Designing a minibinder against a Flavobacteriales DinB family protein

This site asks a binder to satisfy several kinds of chemistry at once. Hydrophobic side chains lie among histidines and charges of both signs, spread across helices, short strands and loops. A binder has to cover the nonpolar surface while leaving the polar groups beside it with suitable partners.

The target is a DinB family protein from a Flavobacteriales bacterium, possibly a single domain of it: MKNKRANAMTGSLILSLQRHQQVFAGLFANVSRDQINWRSERGKWNMLEAVCHLLDEEREDFRARVKSILDDPTQPLPPIDPEGWVITRKYAEQDFDITVTGFLNERETSVAWLKSLKDPQWDNTYQHPKLGPMSARLFLTNWVAHDLLHIRQITRMHYQYLAANTDISLDYAGKW

The starting design is a 74-residue minibinder built from three helices: MSKFEQLAAWFFALLGGEDDLSGAQLEVRDKYWHRFWAFVMNAAAEEGAKMSDEEFMRQARELRDEFREELARN

Predicted starting complex, target first:
């Protein structure tokens, strides 16, 4: 019972990652240069930095950690530096269209890889030196959650840009 | 419940009900989710693994205090 429900849930999570590719593609489509570089406040990310983050997290966080734990849960996990990467990888200087295409292609690769797995051991568990067990299932589940948090973030960037570029009150649509 | 889940629940207990958060508060939550996640994962890296449990928790509390302060401003 639990293994069948858990396996059905992981299939649903993989399909969610696939569906989110379409959502991100729509959120990034036909965005002007002014909007791409716009920030709601100094120190907040713009849309270019958000997609750079998504690309690096795809390659070096979620897919890498899921693969590492599935392959050998006794190996250490590589570090990440999402706040530091904004500066060290010069996110604000990257090309938006190239980065969006890169992220969407990388997600397609991730979904194809996940679907190719034969009897993956989702309960393989990395032992975090401070916090104890972390399973491949935990990272797959949080990969989907991470998408949803960024979909919310990017949708809010669109809303804030609209609000900043009109004199018309948006209250008729409701509050954010 | 795992120690990670306990720590995450503790860290994000500041938020109360998610439906009550403003858009600005949601952005603060997302920023500190990134910072919390990076902090946790970097403690698993070779250099971070040398940190004592006491120092790990001290840094976690410091990060949570920053989160609380920024949330109050928004």
């Amino acid at each position: 019972m639990k293994n069948k429900r858990a396996n059905a849930m992981t299939g649903s999570l993989i399909l969610s990652l696939q569906r989110h590719q379409q959502v991100f593609a729509g959120l990034f489509a036909n965005v002007s240069r002014d909007q791409i570089n716009w920030r709601s406040e100094r120190g907040k990310w713009n849309m270019l930095e958000a997609v750079c983050h998504l690309l690096d997290e795809e390659r070096e966080d979620f897919r890498a950690r899921v693969k590492s734990i599935l392959d050998d849960p006794t190996q250490p996990l590589p570090p990440i530096d999402p706040e530091g990467w904004v500066i060290t990888r010069k996110y604000a200087e990257q090309d938006f269209d190239i980065t969006v295409t890169g992220f969407l292609n990388e997600r397609e690769t991730s979904v194809a890889w996940l679907k190719s797995l034969k009897d993956p051991q989702w309960d393989n568990t990395y032992q975090h030196p401070k916090l104890g067990p972390m399973s491949a299932r935990l990272f797959l589940t949080n990969w989907v959650a991470h998408d949803l948090l960024h979909i919310r973030q990017i949708t809010r960037m669109h809303y804030q840009y609209l609000a900043a570029n009109t004199d018309i009150s948006l209250d008729y649509a409701g509050k954010w | 419940m795992s120690k990670f889940e306990q720590l995450a629940a503790w860290f994000f207990a500041l938020l109360g009900g998610e439906d009550d958060l403003s858009g600005a508060q949601l952005e603060v939550r997302d920023k500190y989710w990134h910072r919390f996640w990076a902090f946790v994962m970097n403690a698993a890296a070779e250099e971070g693994a040398k940190m004592s449990d006491e120092e790990f928790m001290r840094q976690a509390r410091e990060l949570r205090d920053e989160f609380r302060e920024e949330l109050a401003r928004n």

Every structure and effect described here is computed, and none has been measured. Each candidate is made from, and compared with, the best design so far, called the reference. Edits always name binder residues.

1. K3→I + F4→L changes two neighbours in the first helix. Both rest against target L131, and F4 also reaches target M134 and L138. Computed binding goes down, and the starting design remains the reference. The candidate has no reliably predicted pose, so its contacts are unknown. Leucine may cover the hydrophobic patch less fully than phenylalanine, but either edit could be responsible.

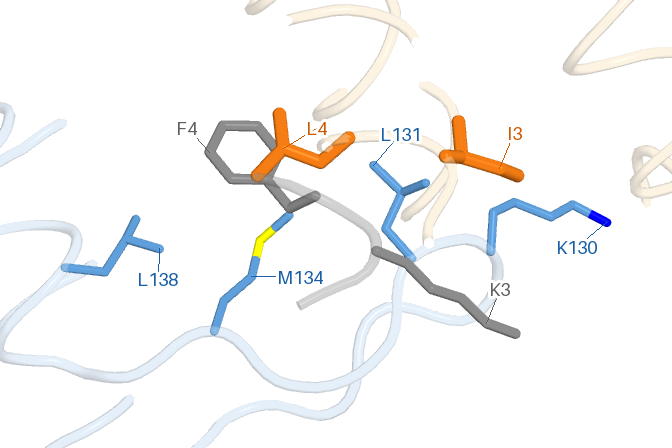
K3→I + F4→L is overlaid on the reference's pose near target L131, M134 and L138, with old side chains in gray, new ones in orange and target residues in blue. Each close-up shows one of several predicted models, with close polar atoms joined by dashes; the text goes by what most predictions agree on, which may be fewer bonds.

2. F56→V replaces a ring in the third helix that lies against target K130 and L131. The modelled interface deteriorates, and the edit is dropped. No dependable pose emerges, though a short, branched valine plausibly cannot span both the leucine and the hydrocarbon stem of the lysine.

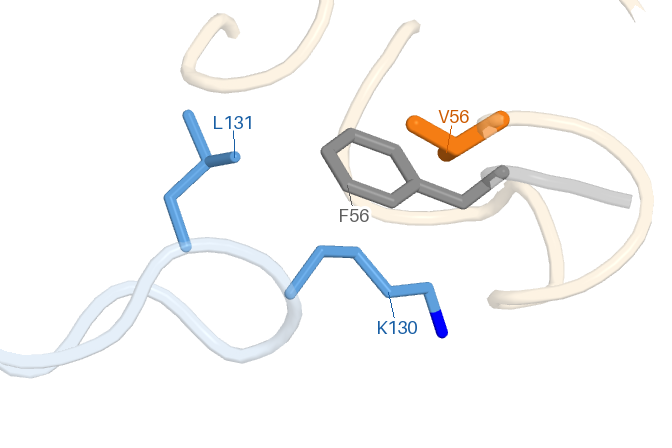
F56→V is shown with target K130 and L131.

3. A44→I enlarges a residue at the end of the second helix, where the alanine sits against target Y126, H128 and P129. Computed binding falls, so alanine stays. The candidate's placement is uncertain, but crowding is a reasonable guess, since isoleucine adds bulk right beside the backbone.

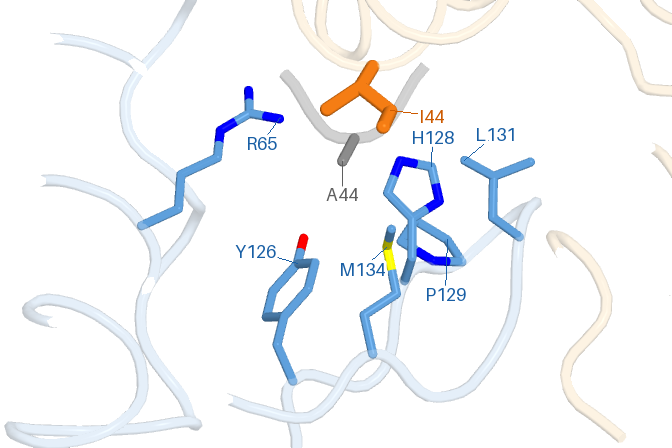
A44→I is shown near target Y126, H128 and P129.

4. E27→V + M41→P alters two parts of the second helix. E27 forms salt bridges with target K44 and R156 and a hydrogen bond with Q160, while M41 nestles among target R65, I80, M134 and F139. The result is a poorer modelled interface with no trustworthy pose, and neither edit is kept. Valine cannot pair with charges, and proline tends to disrupt a helix, so either could account for the loss.

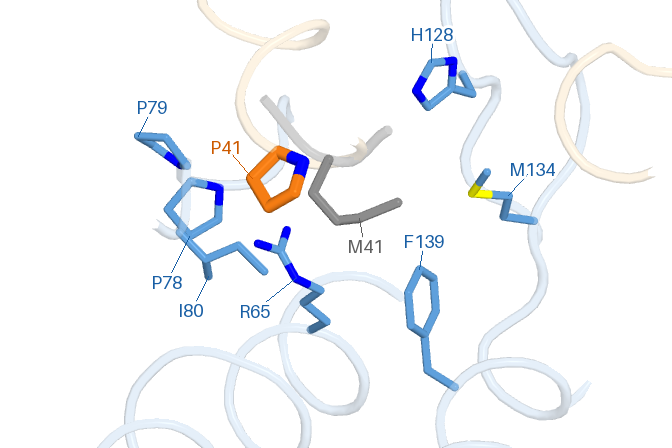
M41→P is overlaid on the reference's pose among target R65, I80, M134 and F139.

5. V40→K puts a charge in the second helix, where valine touches target H128 and L131 and its backbone hydrogen-bonds to H128. Computed binding drops, and the reference stands. The prediction does not settle on a pose. A long, charged side chain probably suits this partly nonpolar spot less well than a compact hydrophobic one.

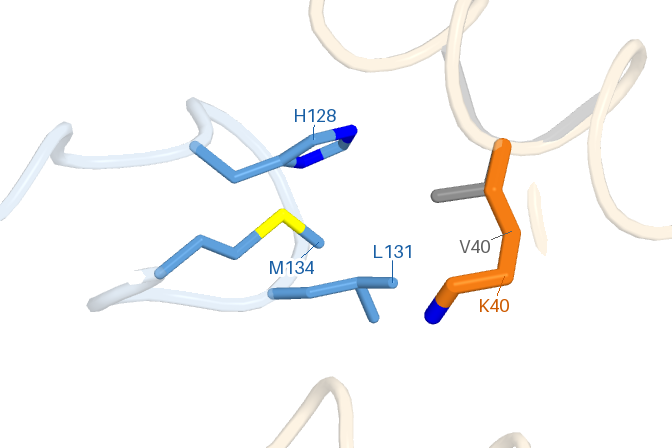
V40→K is overlaid on the reference's pose beside target H128, L131 and M134.

6. F56→M swaps the ring against target K130 and L131 for a flexible hydrophobic chain. The modelled interface worsens, again without a reliable pose, and phenylalanine is retained. Taken with the valine result, this suggests that the position needs a particular shape as well as nonpolar character.

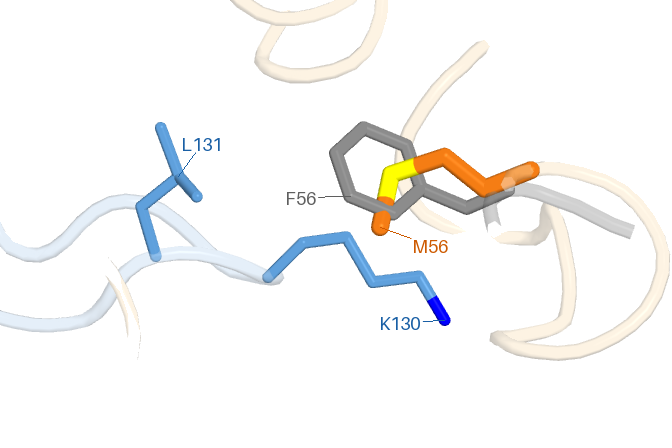
F56→M is shown beside target K130 and L131.

7. R29→Y removes a positive charge in the second helix that sits close to the similarly charged target R152. Computed binding is essentially unchanged, and the edit is not adopted. Relieving repulsion might be expected to help, but with the pose in doubt there are no contacts to show why it does not.

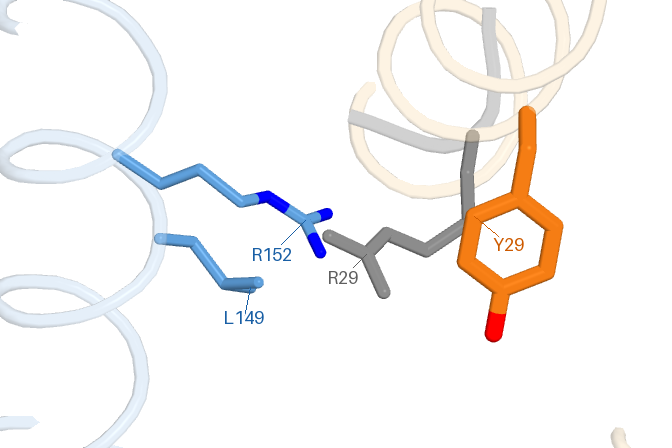
R29→Y is shown near target L149 and R152.

8. F56→E offers an acid to target K130 in place of the ring that covers it and L131. Computed binding goes down, leaving the starting design as the reference. The pose is too uncertain to read. Any attraction to the lysine apparently fails to repay the loss of nonpolar cover over the leucine.

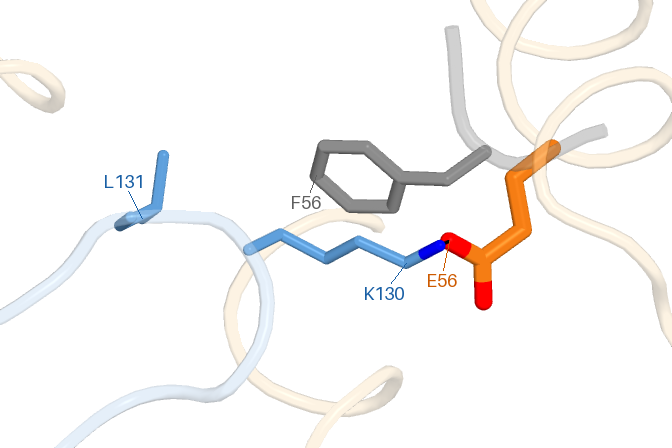
F56→E is shown next to target K130 and L131.

9. D53→Y exchanges an aspartate in the third helix, salt-bridged to target K130, for an aromatic residue. The modelled interface improves, and this candidate becomes the reference. Y53 lies against K130, and the backbone of binder A49 gains a hydrogen bond to the same lysine, while binder A44 loses touch with target H128 and P129. An exposed salt bridge competes with water and often contributes little, so a ring along the lysine's stem may hold this loop better.

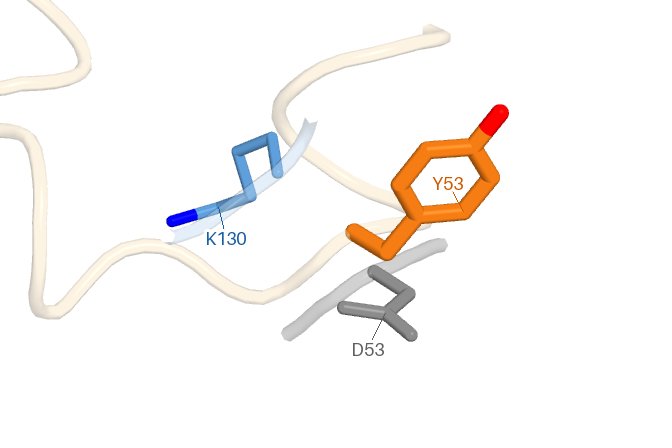
D53→Y is shown with target K130.

10. H34→E changes the middle of the second helix. In the current reference, the histidine leans on target W45 and H53 and hydrogen-bonds to E83. Computed binding goes up sharply, and the edit is carried forward. E34 stays against target H53 and forms hydrogen bonds with H53, H146 and H150. Nearby, binder D30 gains contact with target L149, and binder W33 with N142 and H146. A carboxylate can accept hydrogen bonds from several histidines at once, which likely anchors the helix and seats its neighbours more closely.

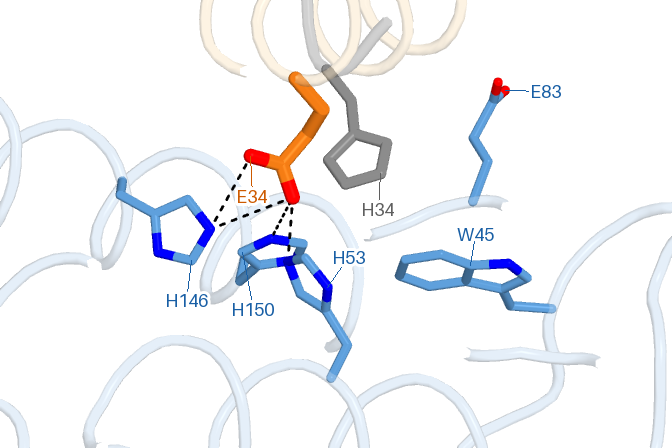
H34→E is shown among target W45, H53, E83, H146 and H150.

11. E34→R reverses the charge of the residue bonded to target H53, H146 and H150. The modelled interface deteriorates badly, so glutamate stays. R34 lies against target W45 and forms a salt bridge with E83, while the contacts just gained by binder D30 and W33 disappear. Like the earlier histidine, arginine engages E83 and does not bridge the histidine cluster. That cluster seems to be the more valuable partner, and to prefer an acceptor to a large, positive donor.

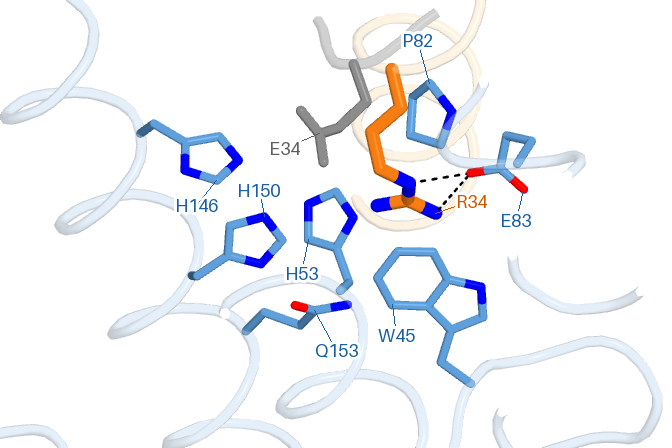
E34→R is shown with target W45, H53, E83, H146 and H150.

12. F56→Y adds a hydroxyl to the ring resting on target K130 and L131. Computed binding falls steeply, and the edit is discarded. Y56 keeps K130 but no longer touches L131. Binder M41 gains target M134, but binder D30, W33 and V40 lose their packing against target L149, N142 and H128, respectively. The hydroxyl may be hard to accommodate, shifting the whole binder. With valine, methionine and glutamate also faring worse, the position appears to need a flat, wholly nonpolar ring.

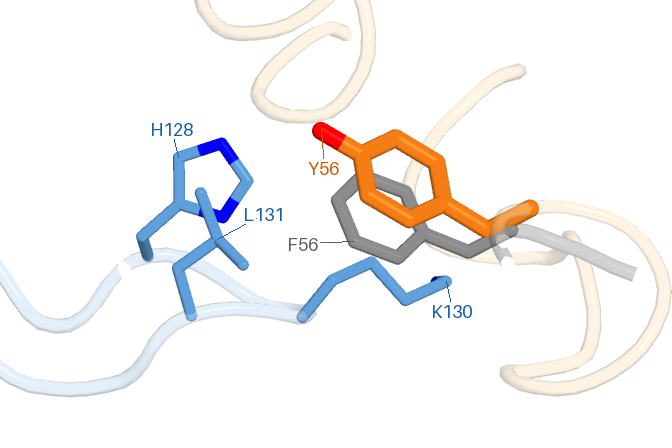
F56→Y is shown near target H128, K130 and L131.

13. L26→M + A44→G edits opposite ends of the second helix. L26 only grazes target R152, while A44 in the current reference once more touches target Y126, H128 and P129. Computed binding rises, and both edits enter the reference. M26 now rests against R152, and the backbone of G44 hydrogen-bonds to Y126 and H128. Methionine's reach may suit the arginine's stem, and losing a methyl group may let the backbone approach the target strand, which would fit the isoleucine result. Neither edit is tested alone, so the credit cannot be divided.

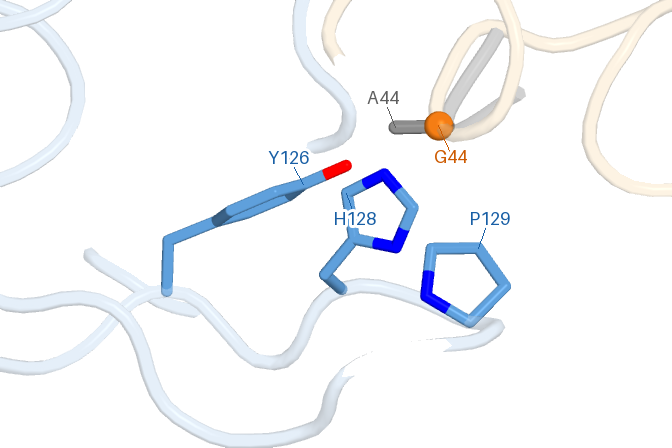
A44→G is shown beside target Y126, H128 and P129.

14. E18→D + M51→Q changes two loop residues. E18 has no lasting contact with the target, and M51 hydrogen-bonds to target K130 through its backbone. The modelled interface holds about level, and the reference is kept. D18 likewise makes no consistent contact, Q51 preserves the backbone bond, and binder G48 adds another to K130 without evident benefit. These positions are probably tolerant because neither relies on its side chain to meet the target.

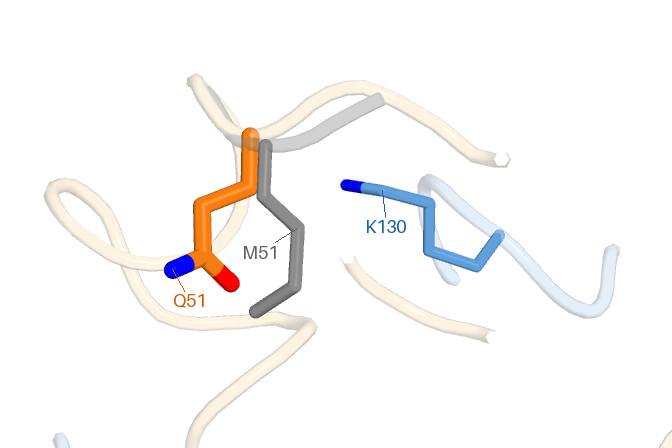
M51→Q is shown with target K130.

15. K3→E reverses the charge of a first-helix residue that rests on target L131. Computed binding goes down by a large margin, and lysine is retained. E3 still touches L131, and the changes appear elsewhere. Binder G23 loses its backbone bond to target R156, and binder M26 and D30 leave target R152 and L149. Binder E27 gains contacts with target R156 and Q160, and binder M41 with target M134. The binder seems to shift, but the local contacts do not explain why.

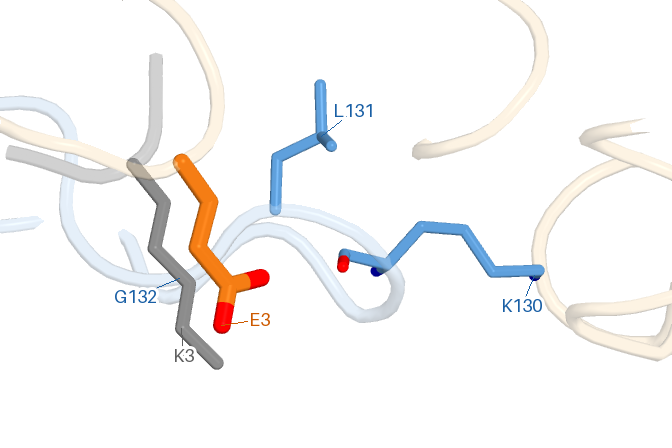
K3→E is shown near target K130, L131 and G132.

The best design is candidate 13, which carries L26→M + H34→E + A44→G + D53→Y: MSKFEQLAAWFFALLGGEDDLSGAQMEVRDKYWERFWAFVMNAGAEEGAKMSYEEFMRQARELRDEFREELARN

Its computed binding is far above that of the starting design, and its interface is predicted with confidence.

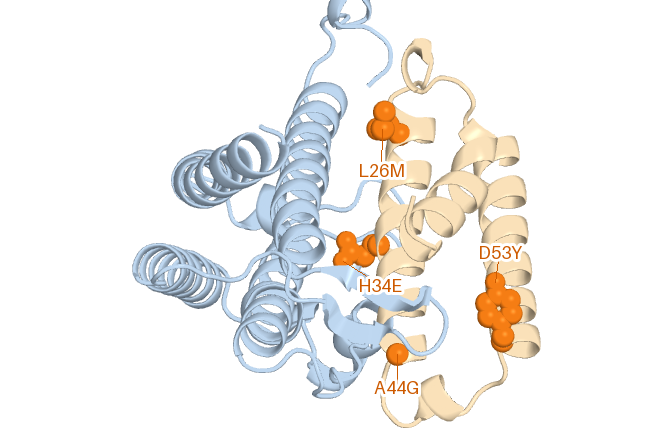
The final complex is shown with the target in pale blue, the binder in pale orange and the side chains that differ from the start as orange spheres.

The predictions favor, above all, glutamate at binder position 34, facing target H53, H146 and H150. Arginine and histidine do much worse there, and the acid is preferred even though target E57 lies close by. Around it, binder W33 meets target N142, H146 and L149, and W37 meets F62, L138 and F139 while hydrogen-bonding to D61. Binder M41 covers target R65, I80 and F139. These large side chains look important in the model, although none is tested alone.

At target K130 and L131, the predictions favor phenylalanine at binder position 56 and tyrosine at 53, with K3, F4, L7 and a compact, nonpolar V40 gathered around the leucine. Position 44 appears to need a very small residue, and glycine does well there in combination with M26, which lies against target R152. Binder E27, D30 and R35 supply complementary charges to target K44 and R156, R152, and E83, respectively.

The changes to avoid, on these predictions, are a positive charge at binder position 34 or 40, an acid at 3, bulk at 44, and replacement of F56, even by tyrosine. A salt bridge alone is a poor guide on this target, since computed binding rises when one is given up at position 53 and falls when one is made at 34.